# Tuning a minibinder against a bacterial ferredoxin-type domain

The target was a bacterial 2Fe-2S ferredoxin-type domain-containing protein.

Target sequence: MLVKSEGTNSQIEVIVDGDSHHFELAENGDTILDAAIAIDADVPFACKGGVCCACKAKVMEGSVKMDVNYALDEDEVEEGYILTCQSHPTSDKVVIDFDEI

Starting binder sequence: SNAFIDYIIRMLERRLRDDIENSPRLRKYFNIQVAYIRTVESEEEAIKAADELIKLIERYRRKHQ

Here is the predicted structure of the unmutated complex.
């Protein structure tokens, strides 16, 4: 676990079906997926356990860390793909795009 | 149970055949999602996982068509 600024919120933008959703999220808080669901963004998911690809998205700006990853290979991670059900922000601003597949 | 899971997987194969034959990436996502579907214990979970795969491929079509 990387702890940069405990209690400091990141500014998150999530893009799904061409719509942008904005919220704040601390690195030690909820996953990006659960935070997006909490603000009623219609984001895709199934397993919430890192073993399927339903919650896959691409980081367009900023950085995240994943708790676990059993579905994406190294090439996909290097391209910026993440499992949002396992992801926490590690930069001040993060832009996530579910439409980038 | 297993019969329902097999039905869902065969439905996905028929519905998504053209997409996965034309894209190695979509083939991989199909295989990953099917592997997950085979592990679930409820029909509701299987249906959800199948639906999300279909939606993912629909988003892919919109972006690349």
């Amino acid at each position: 676990m990387l702890v940069k600024s405990e209690g400091t919120n990141s500014q998150i933008e999530v893009i799904v079906d061409g719509d942008s959703h904005h919220f704040e999220l601390a690195e030690n808080g909820d996953t990006i997926l659960d935070a997006a669901i909490a603000i009623d963004a219609d984001v895709p998911f199934a397993c919430k356990g890192g073993v399927c690809c339903a919650c896959k998205a691409k980081v367009m700006e900023g950085s995240v860390k994943m708790d676990v990853n059993y579905a994406l290979d190294e090439d996909e991670v290097e391209e910026g793909y993440i499992l949002t059900c396992q992801s926490h922000p590690t930069s001040d601003k993060v832009v996530i795009d579910f439409d980038e597949i | 149970s297993n019969a329902f899971i097999d039905y869902i997987i065969r439905m996905l194969e028929r519905r998504l055949r053209d997409d996965i034959e034309n894209s190695p990436r979509l083939r991989k996502y199909f295989n990953i999602q099917v592997a997950y579907i085979r592990t679930v214990e409820s029909e509701e979970e299987a249906i959800k996982a199948a639906d999300e795969l279909i939606k993912l491929i629909e988003r892919y079509r919109r972006k690349h068509q």

All structures and binding changes described here were predicted by a computational model, not measured.

## Step 1: Y36V and R59F

Binder Tyr36, in helix 2, packed against the target's Cys47, Val51 and Cys52, while Arg59, in helix 3, only grazed target Asp17, Pro44, Phe98, Asp99 and Ile101. Together, Y36V and R59F were predicted to be highly detrimental to binding, and the starting design remained the baseline. No reliable pose emerged. Valine may have been too short for the cysteine loop, or phenylalanine unsuited to acidic surroundings.

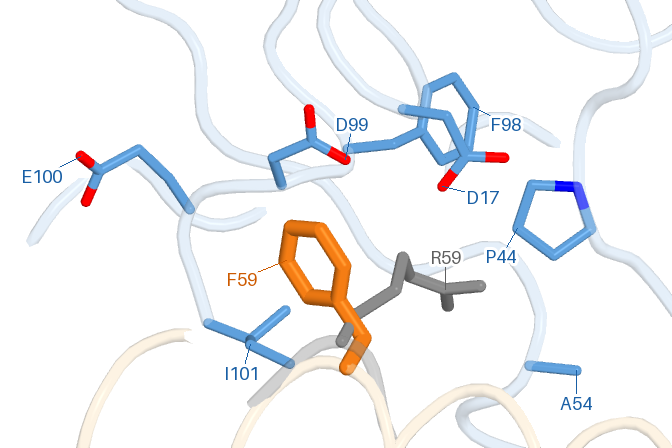
R59F, laid onto the earlier pose near target Asp17, Asp99 and Ile101, with the old side chain gray, the new one orange and target residues blue. In every panel, a dashed line is a polar contact in that particular model; the text goes by what most predictions agree on, which may be fewer bonds.

## Step 2: Y36H and K48V

Y36H replaced the same tyrosine, and K48V removed a helix 3 lysine that packed against target Phe45 and Ala46 and hydrogen-bonded to the Phe45 backbone. Introduced together, they impaired predicted binding and were dropped. The model could not place this variant confidently. Histidine is smaller than tyrosine and valine has no side-chain donor, so either could have contributed.

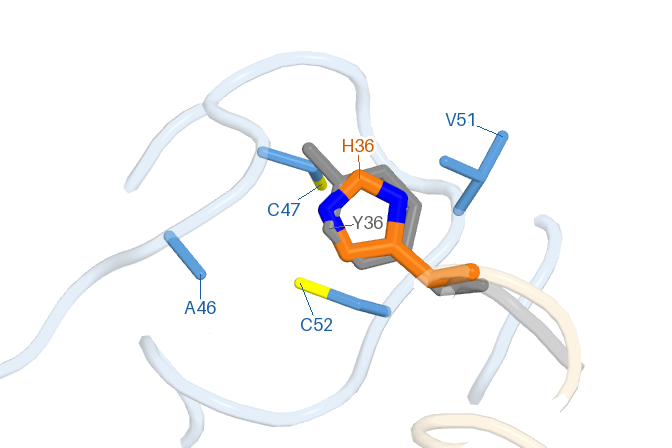
Y36H beside target Cys47, Val51 and Cys52.

## Step 3: Y36M

Y36M alone exchanged the ring lying against target Cys47, Val51 and Cys52 for a flexible chain. Incorporating it reduced predicted affinity, so tyrosine stayed. Methionine reached both cysteines but not Val51. Binder Gln33 also lost its hydrogen bond to the target's Cys53 backbone, and binder Glu52 its packing against Ala54. The broad ring probably covered this loop better and helped seat the rest of the interface.

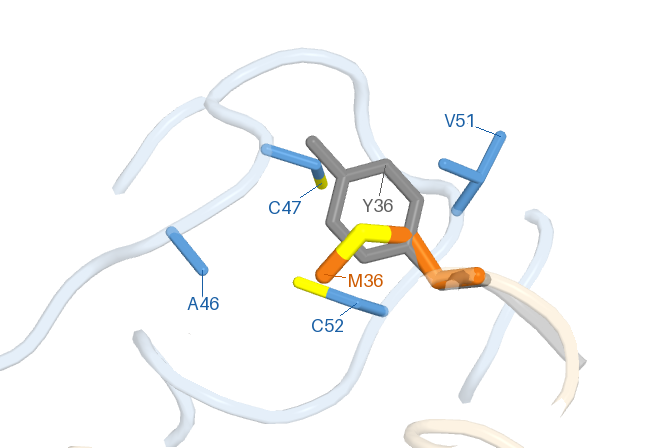
Y36M beside target Cys47, Val51 and Cys52.

## Step 4: Y29Q

Binder Tyr29, in helix 2, lay against target Cys53 and Lys56 and hydrogen-bonded to Lys56 and Glu76. For the Y29Q variant, binding was expected to be much weaker than the baseline's, and the edit was discarded. With no dependable pose, I can only infer that glutamine gave up the ring's packing without offering a compensating interaction.

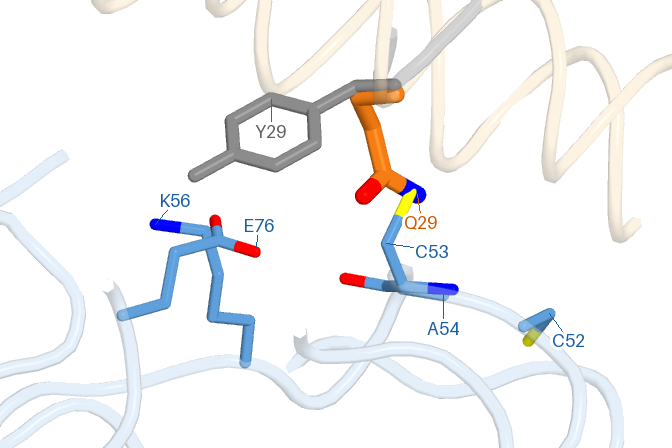
Y29Q, laid onto the earlier pose near target Cys53, Lys56 and Glu76.

## Step 5: K28E

K28E reversed the charge of a helix 2 lysine that formed salt bridges with target Asp73 and Glu76. With it applied, the modelled hold on the target persisted about unchanged, and the baseline stood. Glutamate made no consistent contact. The salt bridges apparently added little in this design, as often happens when water competes for the charges.

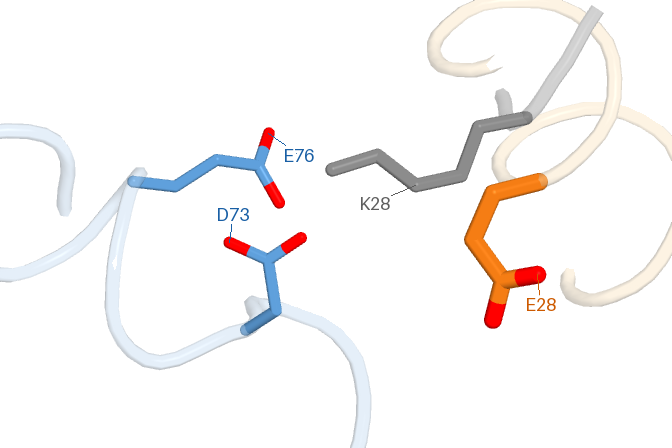
K28E near target Asp73 and Glu76.

## Step 6: I32P

Binder Ile32, in helix 2, nestled against target Cys52, Cys53 and Ala71. The prediction for I32P was that binding deteriorated sharply, so it went no further. No convincing complex was modelled. Proline removes hydrophobic bulk and a backbone hydrogen-bond donor, so it probably disturbed both the packing and the helix.

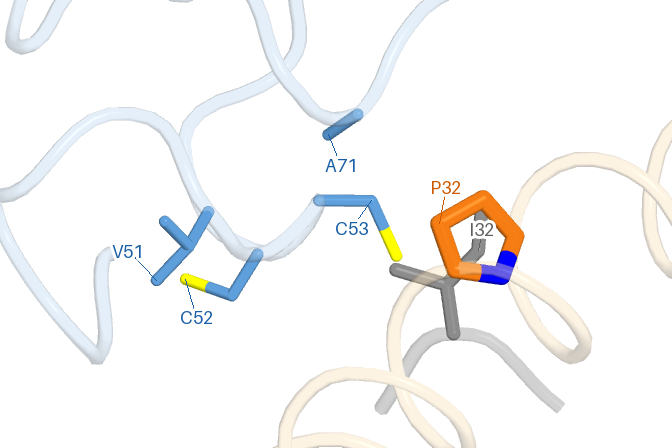
I32P beside target Cys52, Cys53 and Ala71.

## Step 7: K28P

K28P put proline in place of the lysine bridging to target Asp73 and Glu76. Relative to the baseline, it was likely neutral for binding and was not adopted. Proline had no lasting target contact, and binder Arg25 lost its salt bridge to target Glu79. These charge pairs seemed dispensable here, and the helix perhaps tolerated proline better nearer its start.

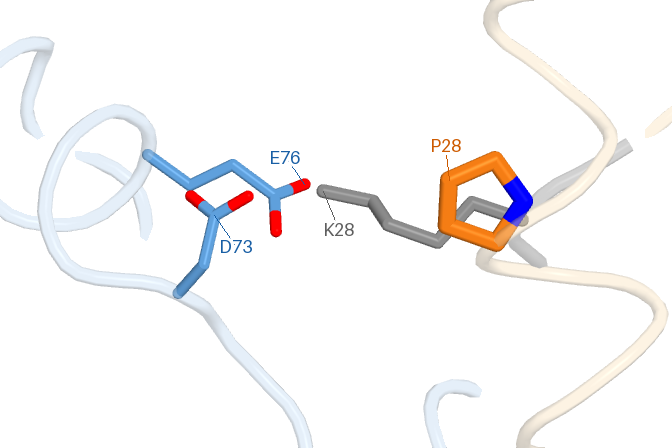
K28P near target Asp73 and Glu76.

## Step 8: K28Y and E52I

K28Y again replaced the partner of target Asp73 and Glu76, while E52I replaced a helix 3 glutamate resting against target Pro44, Phe45 and Ala54. In this binder, the pair impaired computed binding and was set aside. The pose was uncertain. Since position 28 had tolerated very different residues, I suspect the branched isoleucine, though neither edit was tested alone.

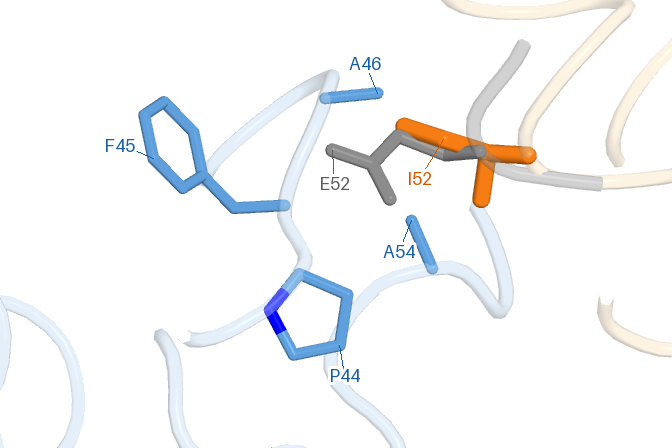
E52I beside target Pro44, Phe45 and Ala54.

## Step 9: E52D and R62Y

E52D shortened the glutamate lying against target Pro44, Phe45 and Ala54, and R62Y removed a helix 3 salt bridge to target Asp17. Incorporating both lowered predicted affinity, leaving the baseline in place. No trustworthy pose resulted. Aspartate's shorter reach and the missing arginine charge were both plausible causes.

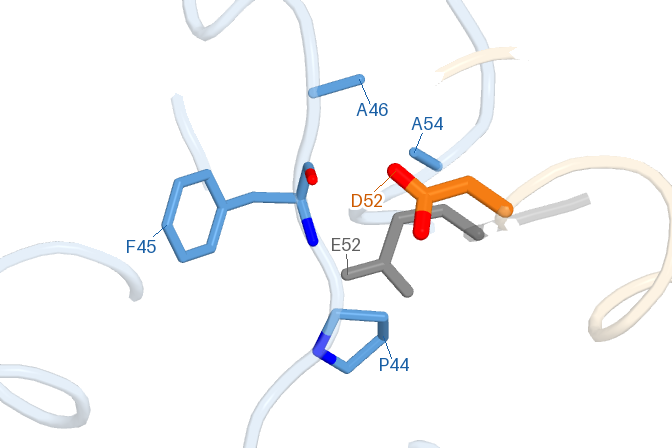
E52D beside target Pro44, Phe45 and Ala54.

## Step 10: A49M

Binder Ala49, in helix 3, just brushed target Ala46. The A49M variant was expected to bind more weakly than the baseline and was not kept. The model settled on no clear pose. A small residue with little contact can still matter by leaving room, and methionine may have crowded the target loop.

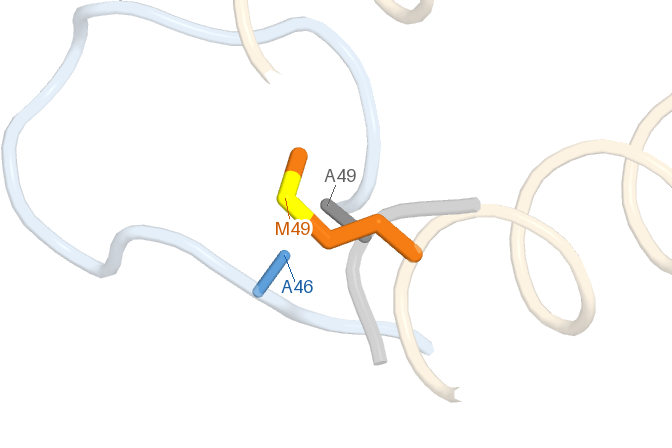
A49M next to target Ala46.

## Step 11: R25Q and E52D

Binder Arg25, in helix 2, formed a salt bridge with target Glu79 and a hydrogen bond to Tyr81, and Glu52 rested against target Pro44, Phe45 and Ala54. With R25Q and E52D applied, predicted binding weakened greatly, and both were dropped. The placement was again unreliable. Both variants containing E52D had fared poorly, which cast suspicion on aspartate without separating it from its companion edits.

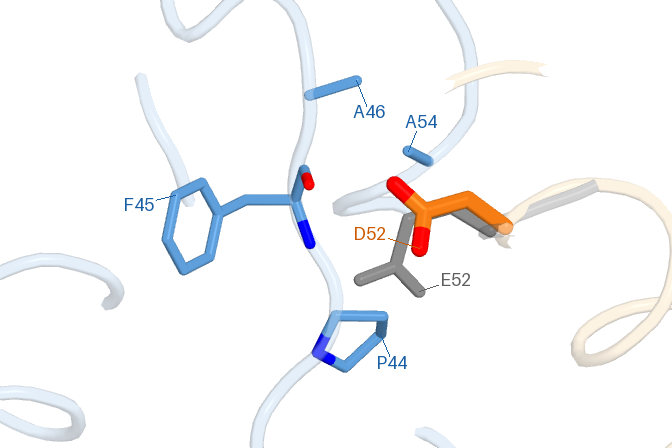
E52D with target Pro44, Phe45, Ala46 and Ala54.

## Step 12: A49N and K63L

A49N enlarged the alanine beside target Ala46, while K63L removed a helix 3 salt bridge to target Glu100. The computed verdict was that binding deteriorated, so the baseline held. There was no firm pose to inspect. Crowding at position 49 would agree with A49M, but the lost charge could also have mattered.

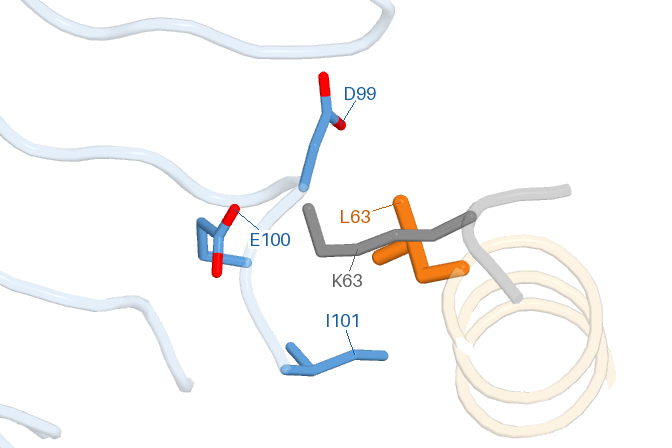
K63L near target Asp99, Glu100 and Ile101.

## Step 13: Q33D and E52Q

Binder Gln33, in helix 2, packed against target Cys52 and hydrogen-bonded to the Cys53 backbone, while binder Glu52 met Pro44, Phe45 and Ala54. Q33D with E52Q was predicted to be highly beneficial for binding, and this variant became the baseline.

Asp33 kept the hydrogen bond and packed against both cysteines. Gln52 retained Pro44 and Ala54 but not Phe45, and binder Lys48 lost its hydrogen bond to the Phe45 backbone. A short carboxylate may have fitted the loop backbone more snugly, while glutamine preserved glutamate's length and removed a charge from a nonpolar patch. The credit belonged to the pair.

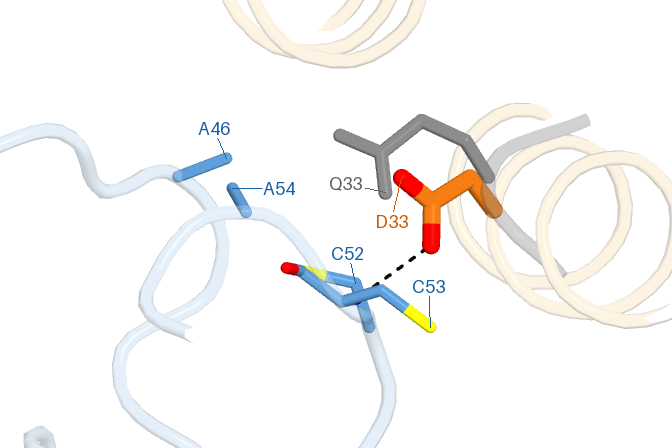
Q33D beside target Cys52, Cys53 and Ala54.

## Step 14: Y29D

In this baseline, binder Tyr29 packed against target Cys53, Lys56 and Glu76, hydrogen-bonding to the latter two. When introduced, Y29D improved predicted binding and was carried forward.

Asp29 still touched Cys53 and formed a salt bridge with Lys56, despite sitting near the like-charged Glu76. Binder Lys28 traded its Asp73 salt bridge for a hydrogen bond to the target's Ala71 backbone and came close to Lys56. Charge pairing probably repaid the loss of the ring, as neutral glutamine had not in the starting design.

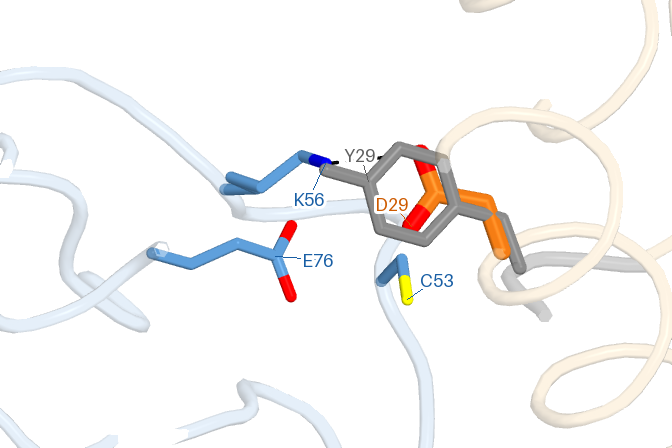
Y29D beside target Cys53, Lys56 and Glu76.

## Step 15: K28A

Binder Lys28 now hydrogen-bonded to the target's Ala71 backbone and formed a salt bridge with Glu76, close to the positive Lys56. Incorporating K28A reduced predicted affinity, so lysine stayed. Alanine made no stable contact, and binder Leu56 lost its packing against target Cys53. Once dispensable, the lysine had apparently gained a role, perhaps through its new backbone bond or by buffering the charges of binder Asp29 and target Glu76.

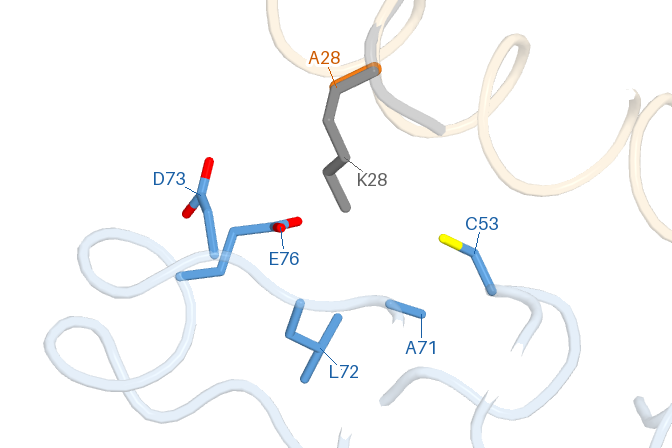
K28A near target Ala71, Asp73 and Glu76.

## Step 16: D29E

D29E lengthened the aspartate that touched target Cys53 and paired with Lys56 near Glu76. This variant was expected to bind far more weakly than the baseline and was discarded.

Glutamate kept the same partners, so its own contacts did not explain the drop. Its neighbors shifted, however. Binder Arg25 left target Glu76, hydrogen-bonded to Tyr81 and approached the like-charged Lys56, while binder Lys28 moved off Lys56 and regained Asp73. The extra methylene may have upset a closely spaced network of charges.

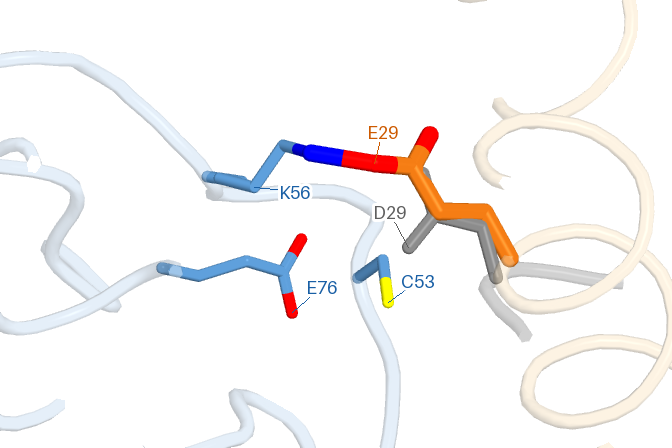
D29E beside target Cys53, Lys56 and Glu76.

## Step 17: R59K

Binder Arg59 only skimmed target Pro44, Ala54, Phe98, Asp99 and Ile101. With R59K applied, modelled binding strengthened, and the edit was kept. Lys59 formed salt bridges with target Asp17 and Asp99 and packed against Ile101, although binder Leu56 lost contact with Cys53. Lysine's compact amine probably fitted between the acids better than arginine's broad guanidinium.

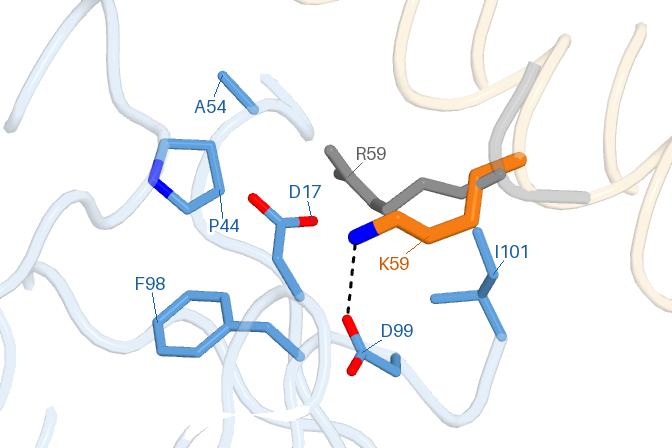
R59K among target Asp17, Asp99 and Ile101.

## The final design

The best design carried Y29D, Q33D, E52Q and R59K. It had a confidently modelled interface and was predicted to bind far better than the start.

Final binder sequence: SNAFIDYIIRMLERRLRDDIENSPRLRKDFNIDVAYIRTVESEEEAIKAADQLIKLIEKYRRKHQ

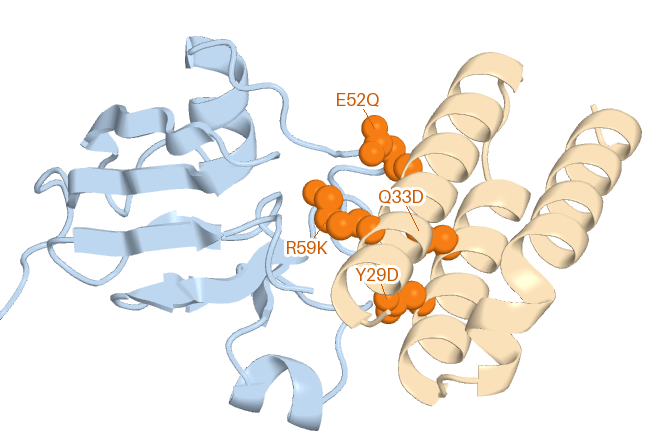
The whole final complex, with the target pale blue, the binder pale orange and side chains that differ from the start as orange spheres.

## What this target wants

On binder helix 2, the predictions favor aromatic Tyr36 and hydrophobic Ile32 against the target's cysteine loop, with Asp33 bonding to its backbone. Position 29 does best with a short acid facing target Lys56, supported by binder Lys28 and Arg25 reaching toward target Glu76 and Glu79.

On helix 3, they favor a small residue at 49, neutral glutamine at 52 (tested only alongside Asp33) and lysine at 59 for target Asp17 and Asp99. Binder Leu56 and Tyr60 cover target Ile101, and Lys63 pairs with target Glu100.

They argue against proline at 32, replacing the tyrosine at 36, bulk at 49, glutamine or glutamate at 29, and trimming Lys28 once Asp29 is present. Aspartate and isoleucine at 52 also look unpromising, although neither was tried alone.